Designing a minibinder against PAI 1

The target was protease synthase and sporulation negative regulatory protein PAI 1. Its site combined strands and flanking helices, which met the binder's C-terminal tail, with a neighboring surface of helix and loops that met the binder's second and third helices.

Target sequence: MSEPVIRPARPDDAAALAVLGRQTFIDTFVTGFGIPYPTADLTMFLDASFNAEAITKKLAEPGAAWWVAEREGELLAFANAGPNTLPHPDGRASHAELRRLYVGKQAQGLGLGTKLLKISLDWMEAHSDGPLWIGVWSGNLKAQKLYAAYGFEKAGEYQYPVGAWMDDEFILRRG

Starting binder, 78 residues: DLEEELEELGEELLDEFVERAEEDEDNQSRYFPYYANRLRRERRRYPDYAEYFTRMQRRLFRIAVKKFGLFSHRVIFV

In silico complex, binder last:
């Protein structure tokens, strides 16, 4: 089996990214963590967040960066970083935020998450004029432990909406 | 009329969110929790109108995502 290749995302990745992002969200939060989103809330969130048009716009966002891991034409994982959007009182749009780090279920165990995290953090350090920021679901202890190993500490909390549903998130800060 | 008053309140809260978010691009994500929490508080206060406030919370979310590009990010790592 060939080794996955990590590269910057391209505009023509948008449809594949939407499919991968949608399925990875479901596999992680619905199947894995078992969050009982009402169907109407989950559906509207997924349809609004993971479609080719929405991803195309996000890929074109000034000051943001995207990377994909692909193997033999298939996208296996992706990461996205850009200007901070987290509502911490010390946070500014000129700071950098890790926005997404998604590894497809079938691609887990290949070290892709760590590789994408390192690339994203290097980019964020080069583009932030202050701290680095991550928002993470409060129940995702494994992810929180990983980010702590890279120097992130809990600095606050916020609520992430999935339609009318609100998930409790932690705001993590490095620097 | 209570129903009419609550409908006016819901529309006003959505209009206020839009106005503030348009005026202050850097703090858009900070305005959303205030209005989302306000709608949840009204939902608890008026349980006979809970479905209406749920629809308003969904409209607020749709505006935040579609018009302002908010909340399309969520970090996952397994």
């Amino acid at each position: 089996m060939s080794e996955p290749v990590i590269r910057p995302a391209r505009p023509d990745d948008a449809a594949a990214l939407a499919v991968l992002g949608r399925q990875t969200f479901i596999d992680t939060f619905v199947t894995g963590f078992g969050i009982p989103y009402p169907t109407a809330d989950l559906t509207m969130f997924l349809d609004a967040s993971f479609n080719a048009e929405a991803i195309t716009k996000k890929l074109a966002e000034p000051g943001a960066a995207w990377w994909v891991a692909e193997r033999e034409g298939e996208l296996l994982a992706f990461a996205n970083a850009g200007p901070n959007t987290l509502p911490h009182p010390d946070g500014r749009a000129s700071h950098a935020e890790l926005r997404r780090l998604y590894v497809g279920k079938q691609a887990q165990g290949l070290g892709l998450g760590t590789k994408l995290l390192k690339i994203s953090l290097d980019w964020m350090e080069a583009h932030s004029d202050g701290p680095l920021w991550i928002g993470v679901w409060s129940g995702n202890l494994k992810a929180q432990k990983l980010y702590a190993a890279y120097g992130f500490e809990k600095a606050g909390e916020y609520q992430y909406p999935v339609g009318a549903w609100m998930d409790d998130e932690f705001i993590l800060r490095r620097g | 009329d209570l129903e009419e008053e609550l409908e006016e309140l819901g529309e006003e809260l959505l209009d206020e969110f839009v106005e503030r978010a348009e005026e202050d691009e850097d703090n858009q994500s900070r305005y959303f929790p205030y209005y989302a929490n306000r709608l949840r508080r009204e939902r608890r206060r008026y349980p006979d109108y809970a479905e209406y406030f749920t629809r308003m919370q969904r409209r607020l979310f749709r505006i935040a995502v579609k018009k302002f590009g908010l909340f399309s990010h969520r970090v996952i790592f397994v």

All structures were computed, and every statement about binding rests on a predicted score for the interface, not on measurement. Each design was made from, and compared with, the current lead, initially the starting binder. Mutations always refer to the binder.

The first design was R30P/F32I, in the second helix. R30 had touched target P87 and hydrogen-bonded to the H88 backbone, while F32 lay against target P161 and M166. The modelled interaction got much weaker, and no reliable binding arrangement emerged. Proline may have disrupted the helix, though the loss of the aromatic ring could also have mattered.

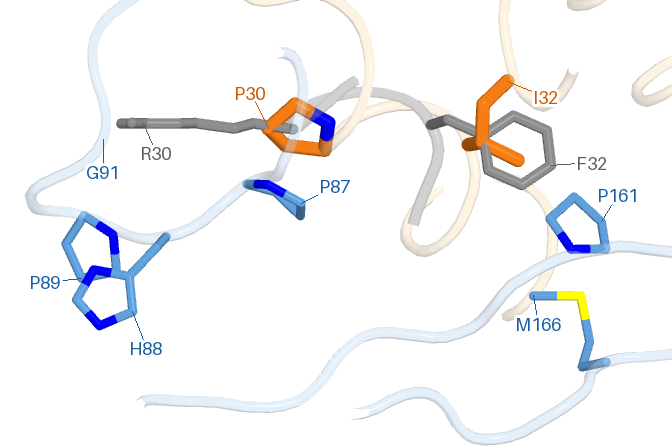
R30P/F32I near target P87, H88, P161 and M166, with old side chains gray, new ones orange and target residues blue, as in all close-ups. Dashes in these pictures mark polar contacts in a single prediction; some don't hold up in repeat predictions, and the text doesn't count them.

R58E/V78L changed a third-helix arginine that formed a salt bridge with target D41 and touched M44 and A164, along with the terminal valine beside target Q108. This was a far poorer predicted binder, and it could not be placed with confidence. Putting a negative charge next to the target's aspartate was a plausible cause, but it was not tested alone.

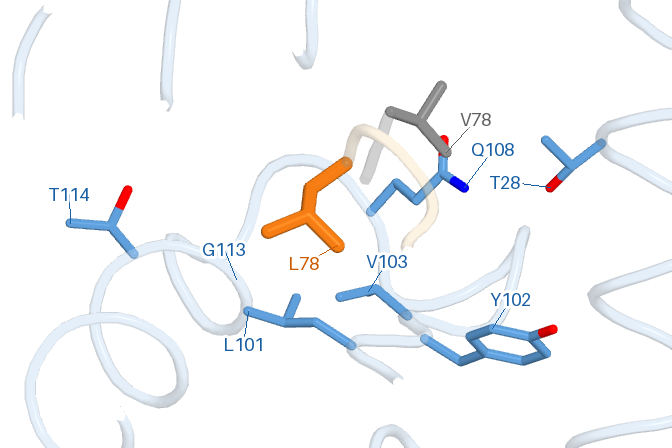
V78L near target V103, Q108 and G113.

Q57D replaced a third-helix glutamine resting on target A164. The score was essentially unchanged, and the mutation was not kept. Aspartate made the same contact, suggesting that the glutamine's amide contributed little.

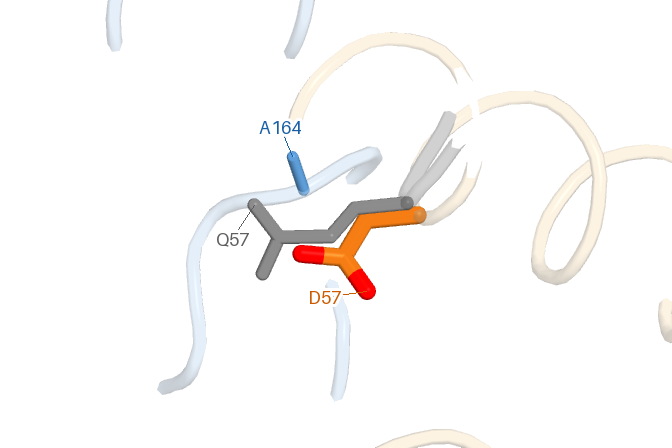
Q57D beside target A164.

In V65I/S72D, the third-helix valine had only grazed target A48, and the tail serine had hydrogen-bonded to target K58 and, through its backbone, to R100. The modelled interface improved, making this the current lead. I65 reached target A48 and S49, while D72 lay against target K58 and formed a salt bridge with R100. Binder H73 also gained contacts with target L86, Y158 and Y160. Fuller packing and an acid between basic residues both made chemical sense, but their effects could not be separated.

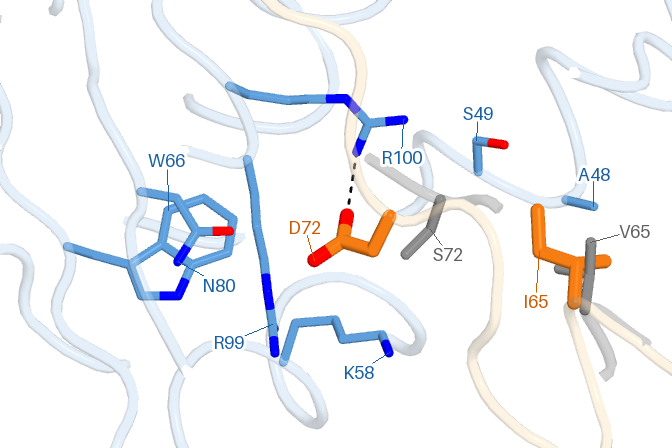
V65I/S72D with target A48, S49, K58 and R100.

Q57F/V75I altered the contact with target A164 and a tail valine nestled among target L98, I134 and Y147. The pair was computed to be strongly unfavorable. F57 added target G163 and M166, and I75 kept the same hydrophobic neighbors, but its backbone hydrogen bond moved from target G135 to R99. The extra bulk may have shifted the tail, although the contacts did not explain so large a loss.

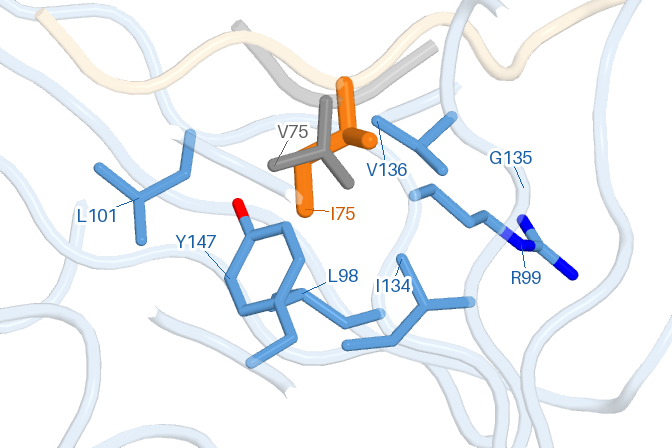
V75I among target L98, R99, I134, G135 and Y147.

N37D/R58K changed a second-helix asparagine that barely reached target Q159, and the arginine paired with target D41. The design was far inferior by the score and had no dependable placement. Lysine preserved the charge, so arginine's reach and hydrogen-bonding geometry may have mattered, unless the new aspartate was responsible.

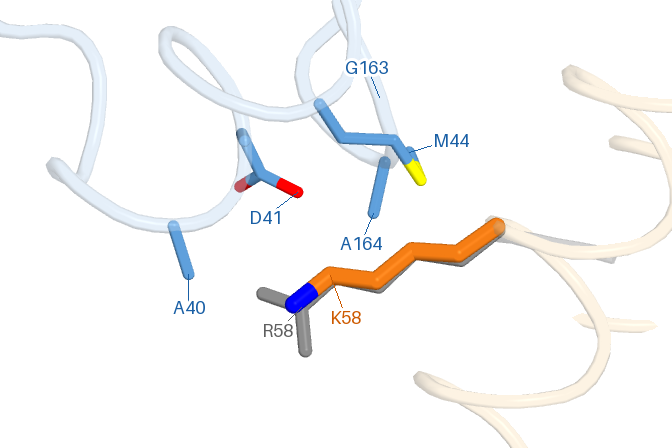
R58K near target D41, M44 and A164.

I76Q replaced a tail isoleucine that packed against target T24, T28, F29 and Y102. The modelled interaction weakened. Glutamine hydrogen-bonded to the target's V103 backbone but lost T24, and the backbone bond between binder V75 and target G135 disappeared. In this setting, the new polar contact apparently did not repay those losses.

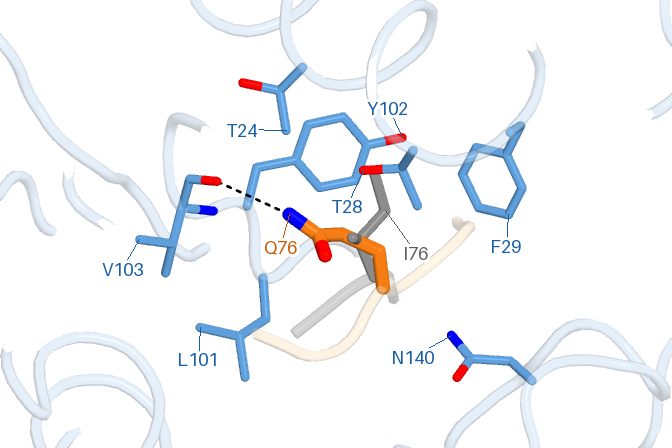
I76Q with target T24, T28, F29, Y102 and V103.

P33L replaced a second-helix proline that had no consistent contact with the target. It gave a better predicted binder and became the current lead, retaining V65I/S72D. L33 packed against target Q159, and binder N37 gained a hydrogen bond to the same residue, although some contacts elsewhere were lost. Leucine probably offered both more packing surface and a more regular helix.

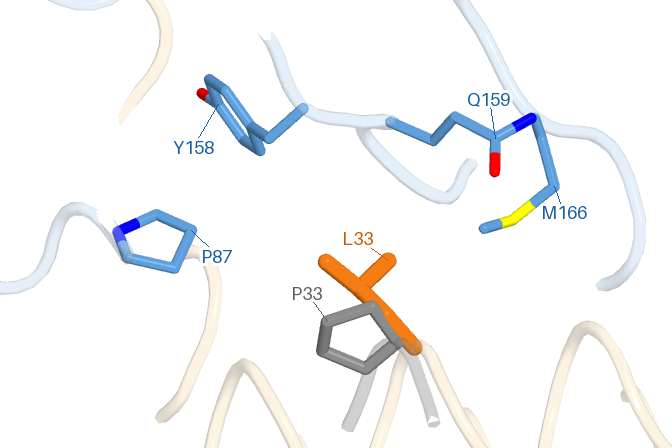
P33L near target P87, Y158 and Q159.

R30V/T54W changed the arginine that packed on target P87 and bonded to its backbone, plus a third-helix threonine at the fringe of target A164. The modelled interface deteriorated. V30 still touched P87 but could not supply a side-chain hydrogen bond, and W54 packed only on A164. Binder N37 lost its bond to target Q159, and binder D72 a salt bridge to target K58. The added bulk seemed a poor exchange for these polar contacts.

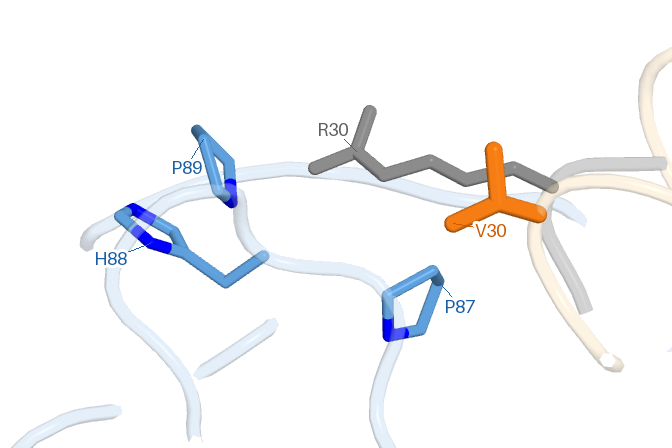
R30V beside target P87, H88 and P89.

F32Q/F77Y involved the phenylalanine on target P161 and the tail phenylalanine among target L101, G113, T114 and L146. The result was inferior by the score. Q32 scarcely reached P161, while Y77 kept its neighbors except T114. Losing the ring against proline, or adding a hydroxyl to a largely nonpolar pocket, could each have been costly.

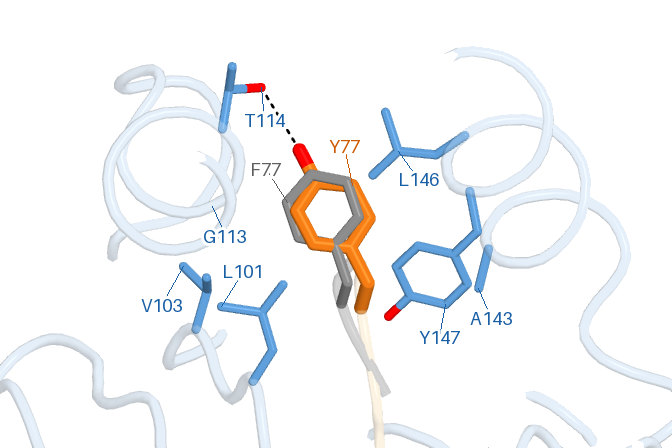
F77Y with target L101, G113, T114 and L146.

R58I/F77Y combined the same tail mutation with replacement of the arginine that contacted target D41 and M44. Predicted binding became much weaker. I58 kept M44 but could not form the salt bridge, and Y77 now only skimmed its pocket. Glutamate, lysine and isoleucine at binder position 58 had all accompanied large losses, pointing to a need for arginine, though each came with another mutation.

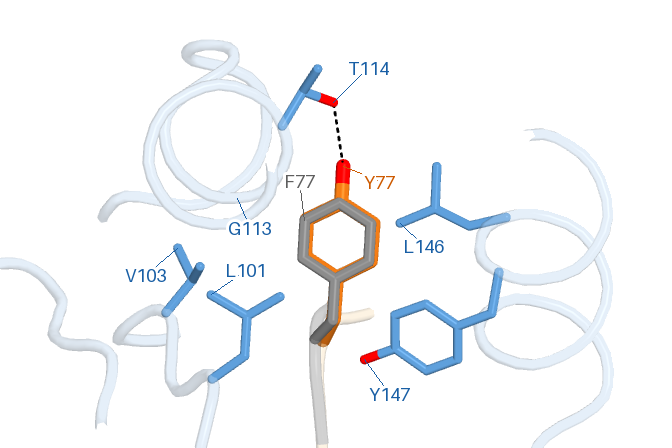
F77Y near target L101, V103, L146 and Y147.

L33V/R62F changed the leucine on target Q159 and a third-helix arginine on target M44. This was computed to be unfavorable. V33 hardly touched Q159, and F62 found no partner beyond M44. Valine's shorter reach and lower helix preference offered a possible explanation.

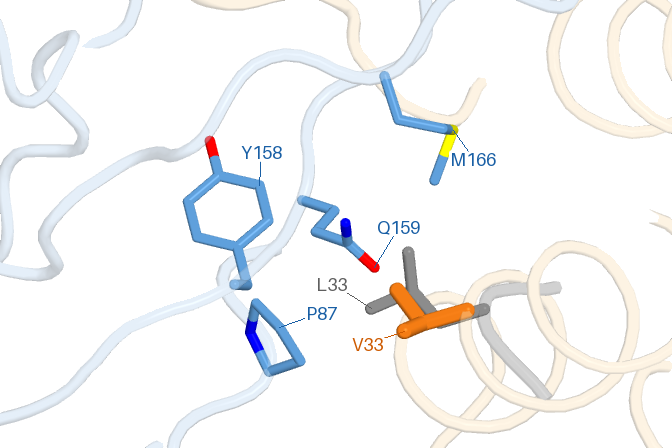
L33V near target P87, Y158 and Q159.

S29A/F32M replaced a second-helix serine in slight contact with target T85 and P87, and the phenylalanine on target P161. It was a poorer predicted binder. Both new residues kept those contacts, but binder H73 lost target L86 and Y158, and binder R74 lost its packing on target E169. Flexible methionine may have supported the arrangement less well than a ring, and alanine lacked serine's hydroxyl.

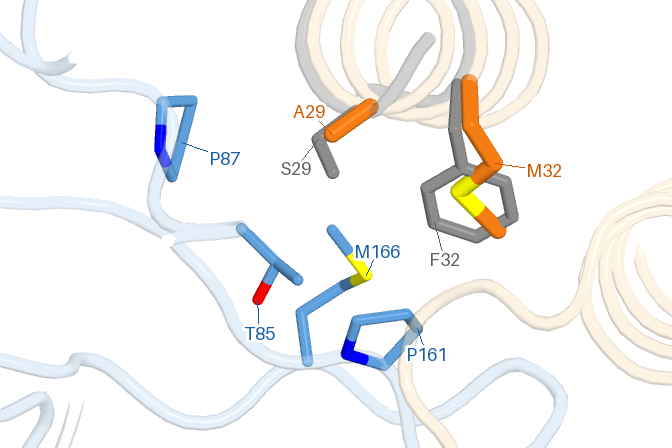
S29A/F32M with target T85, P87 and P161.

F61R/I76V changed a third-helix phenylalanine set among target M44, F45, P161 and G163, and the isoleucine against target T24, T28, F29 and Y102. The modelled interface deteriorated sharply. R61 hydrogen-bonded to the target's P161 backbone but lost M44, and V76 lost T24. A charge in this hydrophobic patch was a likely liability, perhaps compounded by the smaller tail residue.

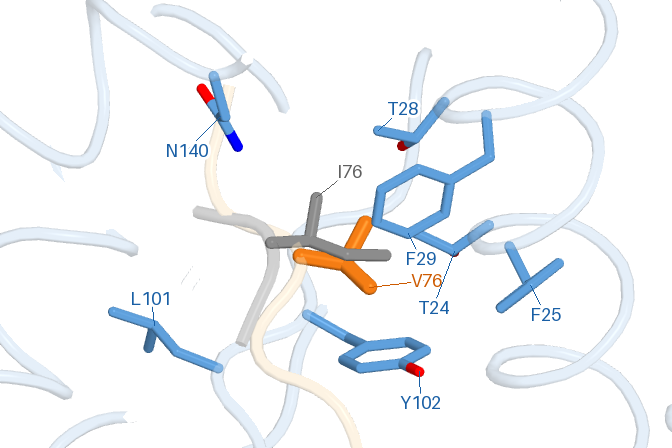
I76V with target T24, T28, F29 and Y102.

R74M/F77M altered the pocket phenylalanine and a tail arginine that formed salt bridges with target D167 and E169, hydrogen-bonded to Y37 and packed against F29, W137 and Y160. The modelled interaction got weaker. M74 kept much of the packing and a backbone bond to target R99, but lost the salt bridges and the Y37 bond. M77 still occupied its pocket, so the missing charge seemed the likelier cause.

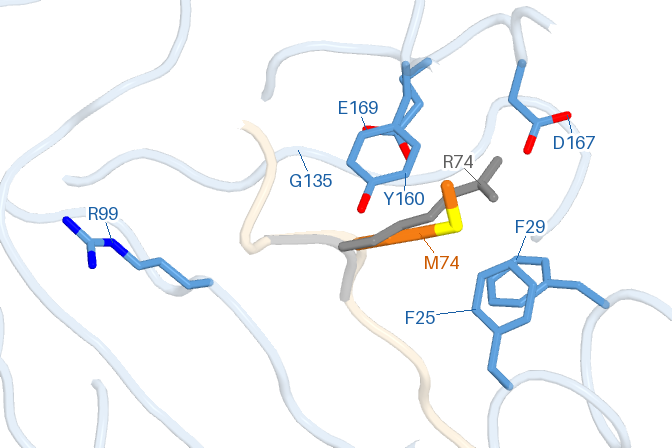
R74M with target F29, Y160, D167 and E169.

R62L/I76Q replaced the arginine on target M44 and the isoleucine against target T24, T28, F29 and Y102. The design was superior by the score and became the current lead. L62 packed on M44, a natural nonpolar partner. Q76 kept T24 this time and hydrogen-bonded to target T28 and the V103 backbone, while its own backbone paired with target L101. Since I76Q alone had been unfavorable in an earlier lead, the gain may have come from leucine, or from glutamine sitting differently alongside R62L and P33L.

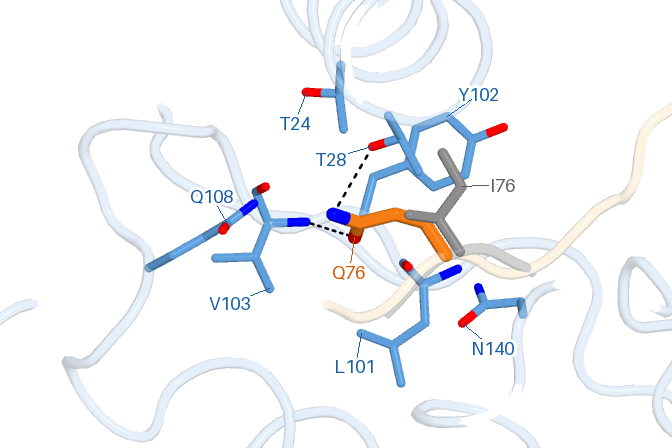
I76Q with target T24, T28, L101, Y102 and V103.

V75A/F77N changed the valine among target L98, I134, V136 and Y147, and the phenylalanine on target G113 and L146. The outcome was computed to be highly unfavorable. Neither new residue held a consistent contact, and the binder adopted a different position. Together, these hydrophobic side chains had probably anchored the tail.

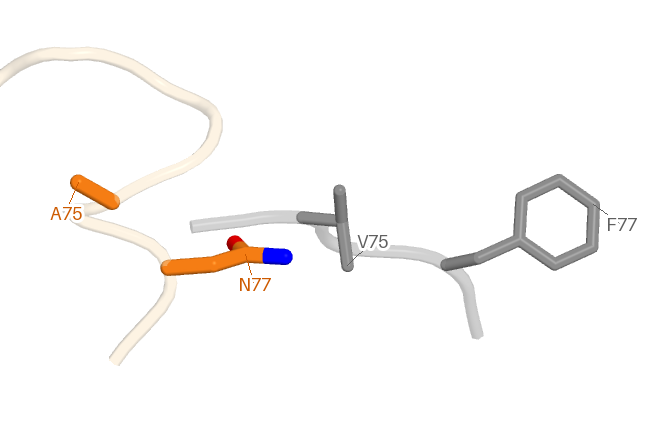
V75A/F77N with the earlier binder superimposed on the mutant's model, and no target residue near enough to draw.

The best design overall carried P33L/R62L/V65I/S72D/I76Q. It was a far better predicted binder than the start, with a confidently modelled interface.

Final binder: DLEEELEELGEELLDEFVERAEEDEDNQSRYFLYYANRLRRERRRYPDYAEYFTRMQRRLFLIAIKKFGLFDHRVQFV

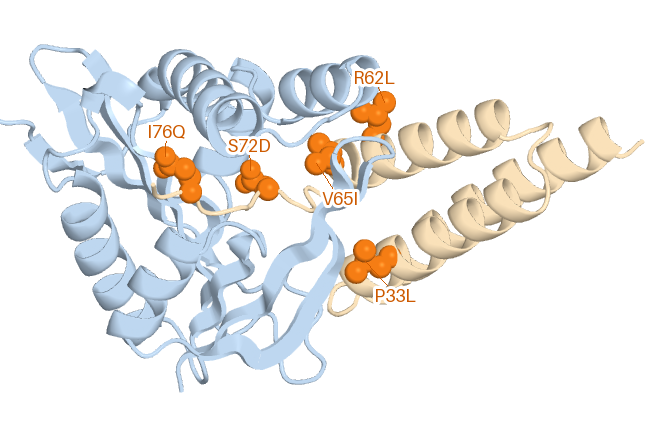
The final complex, with the target pale blue, the binder pale orange and side chains differing from the start as orange spheres.

The predictions favored a tail that paired its backbone with the target's R99–L101 strand and matched each side chain to its surroundings. That meant an acid at binder position 72 near target K58 and R100, arginine at 74 for target D167 and E169, valine at 75 among target L98, I134 and Y147, and phenylalanine at 77 against target G113 and L146. Glutamine at 76 was favored only in the later combination.

On the binder's helices, the models favored R58 opposite target D41, and nonpolar F61, L62 and I65 along target M44, F45 and A48. They also favored R30 at target P87, F32 on target P161 and L33 on target Q159. Designs fared worse when they put proline in the second helix, removed either the R58 or R74 salt bridges, made the hydrophobic anchors smaller or polar, or added bulk at binder positions 54, 57 or 75. Most of these preferences came from paired mutations, so the role of each individual residue remained an inference.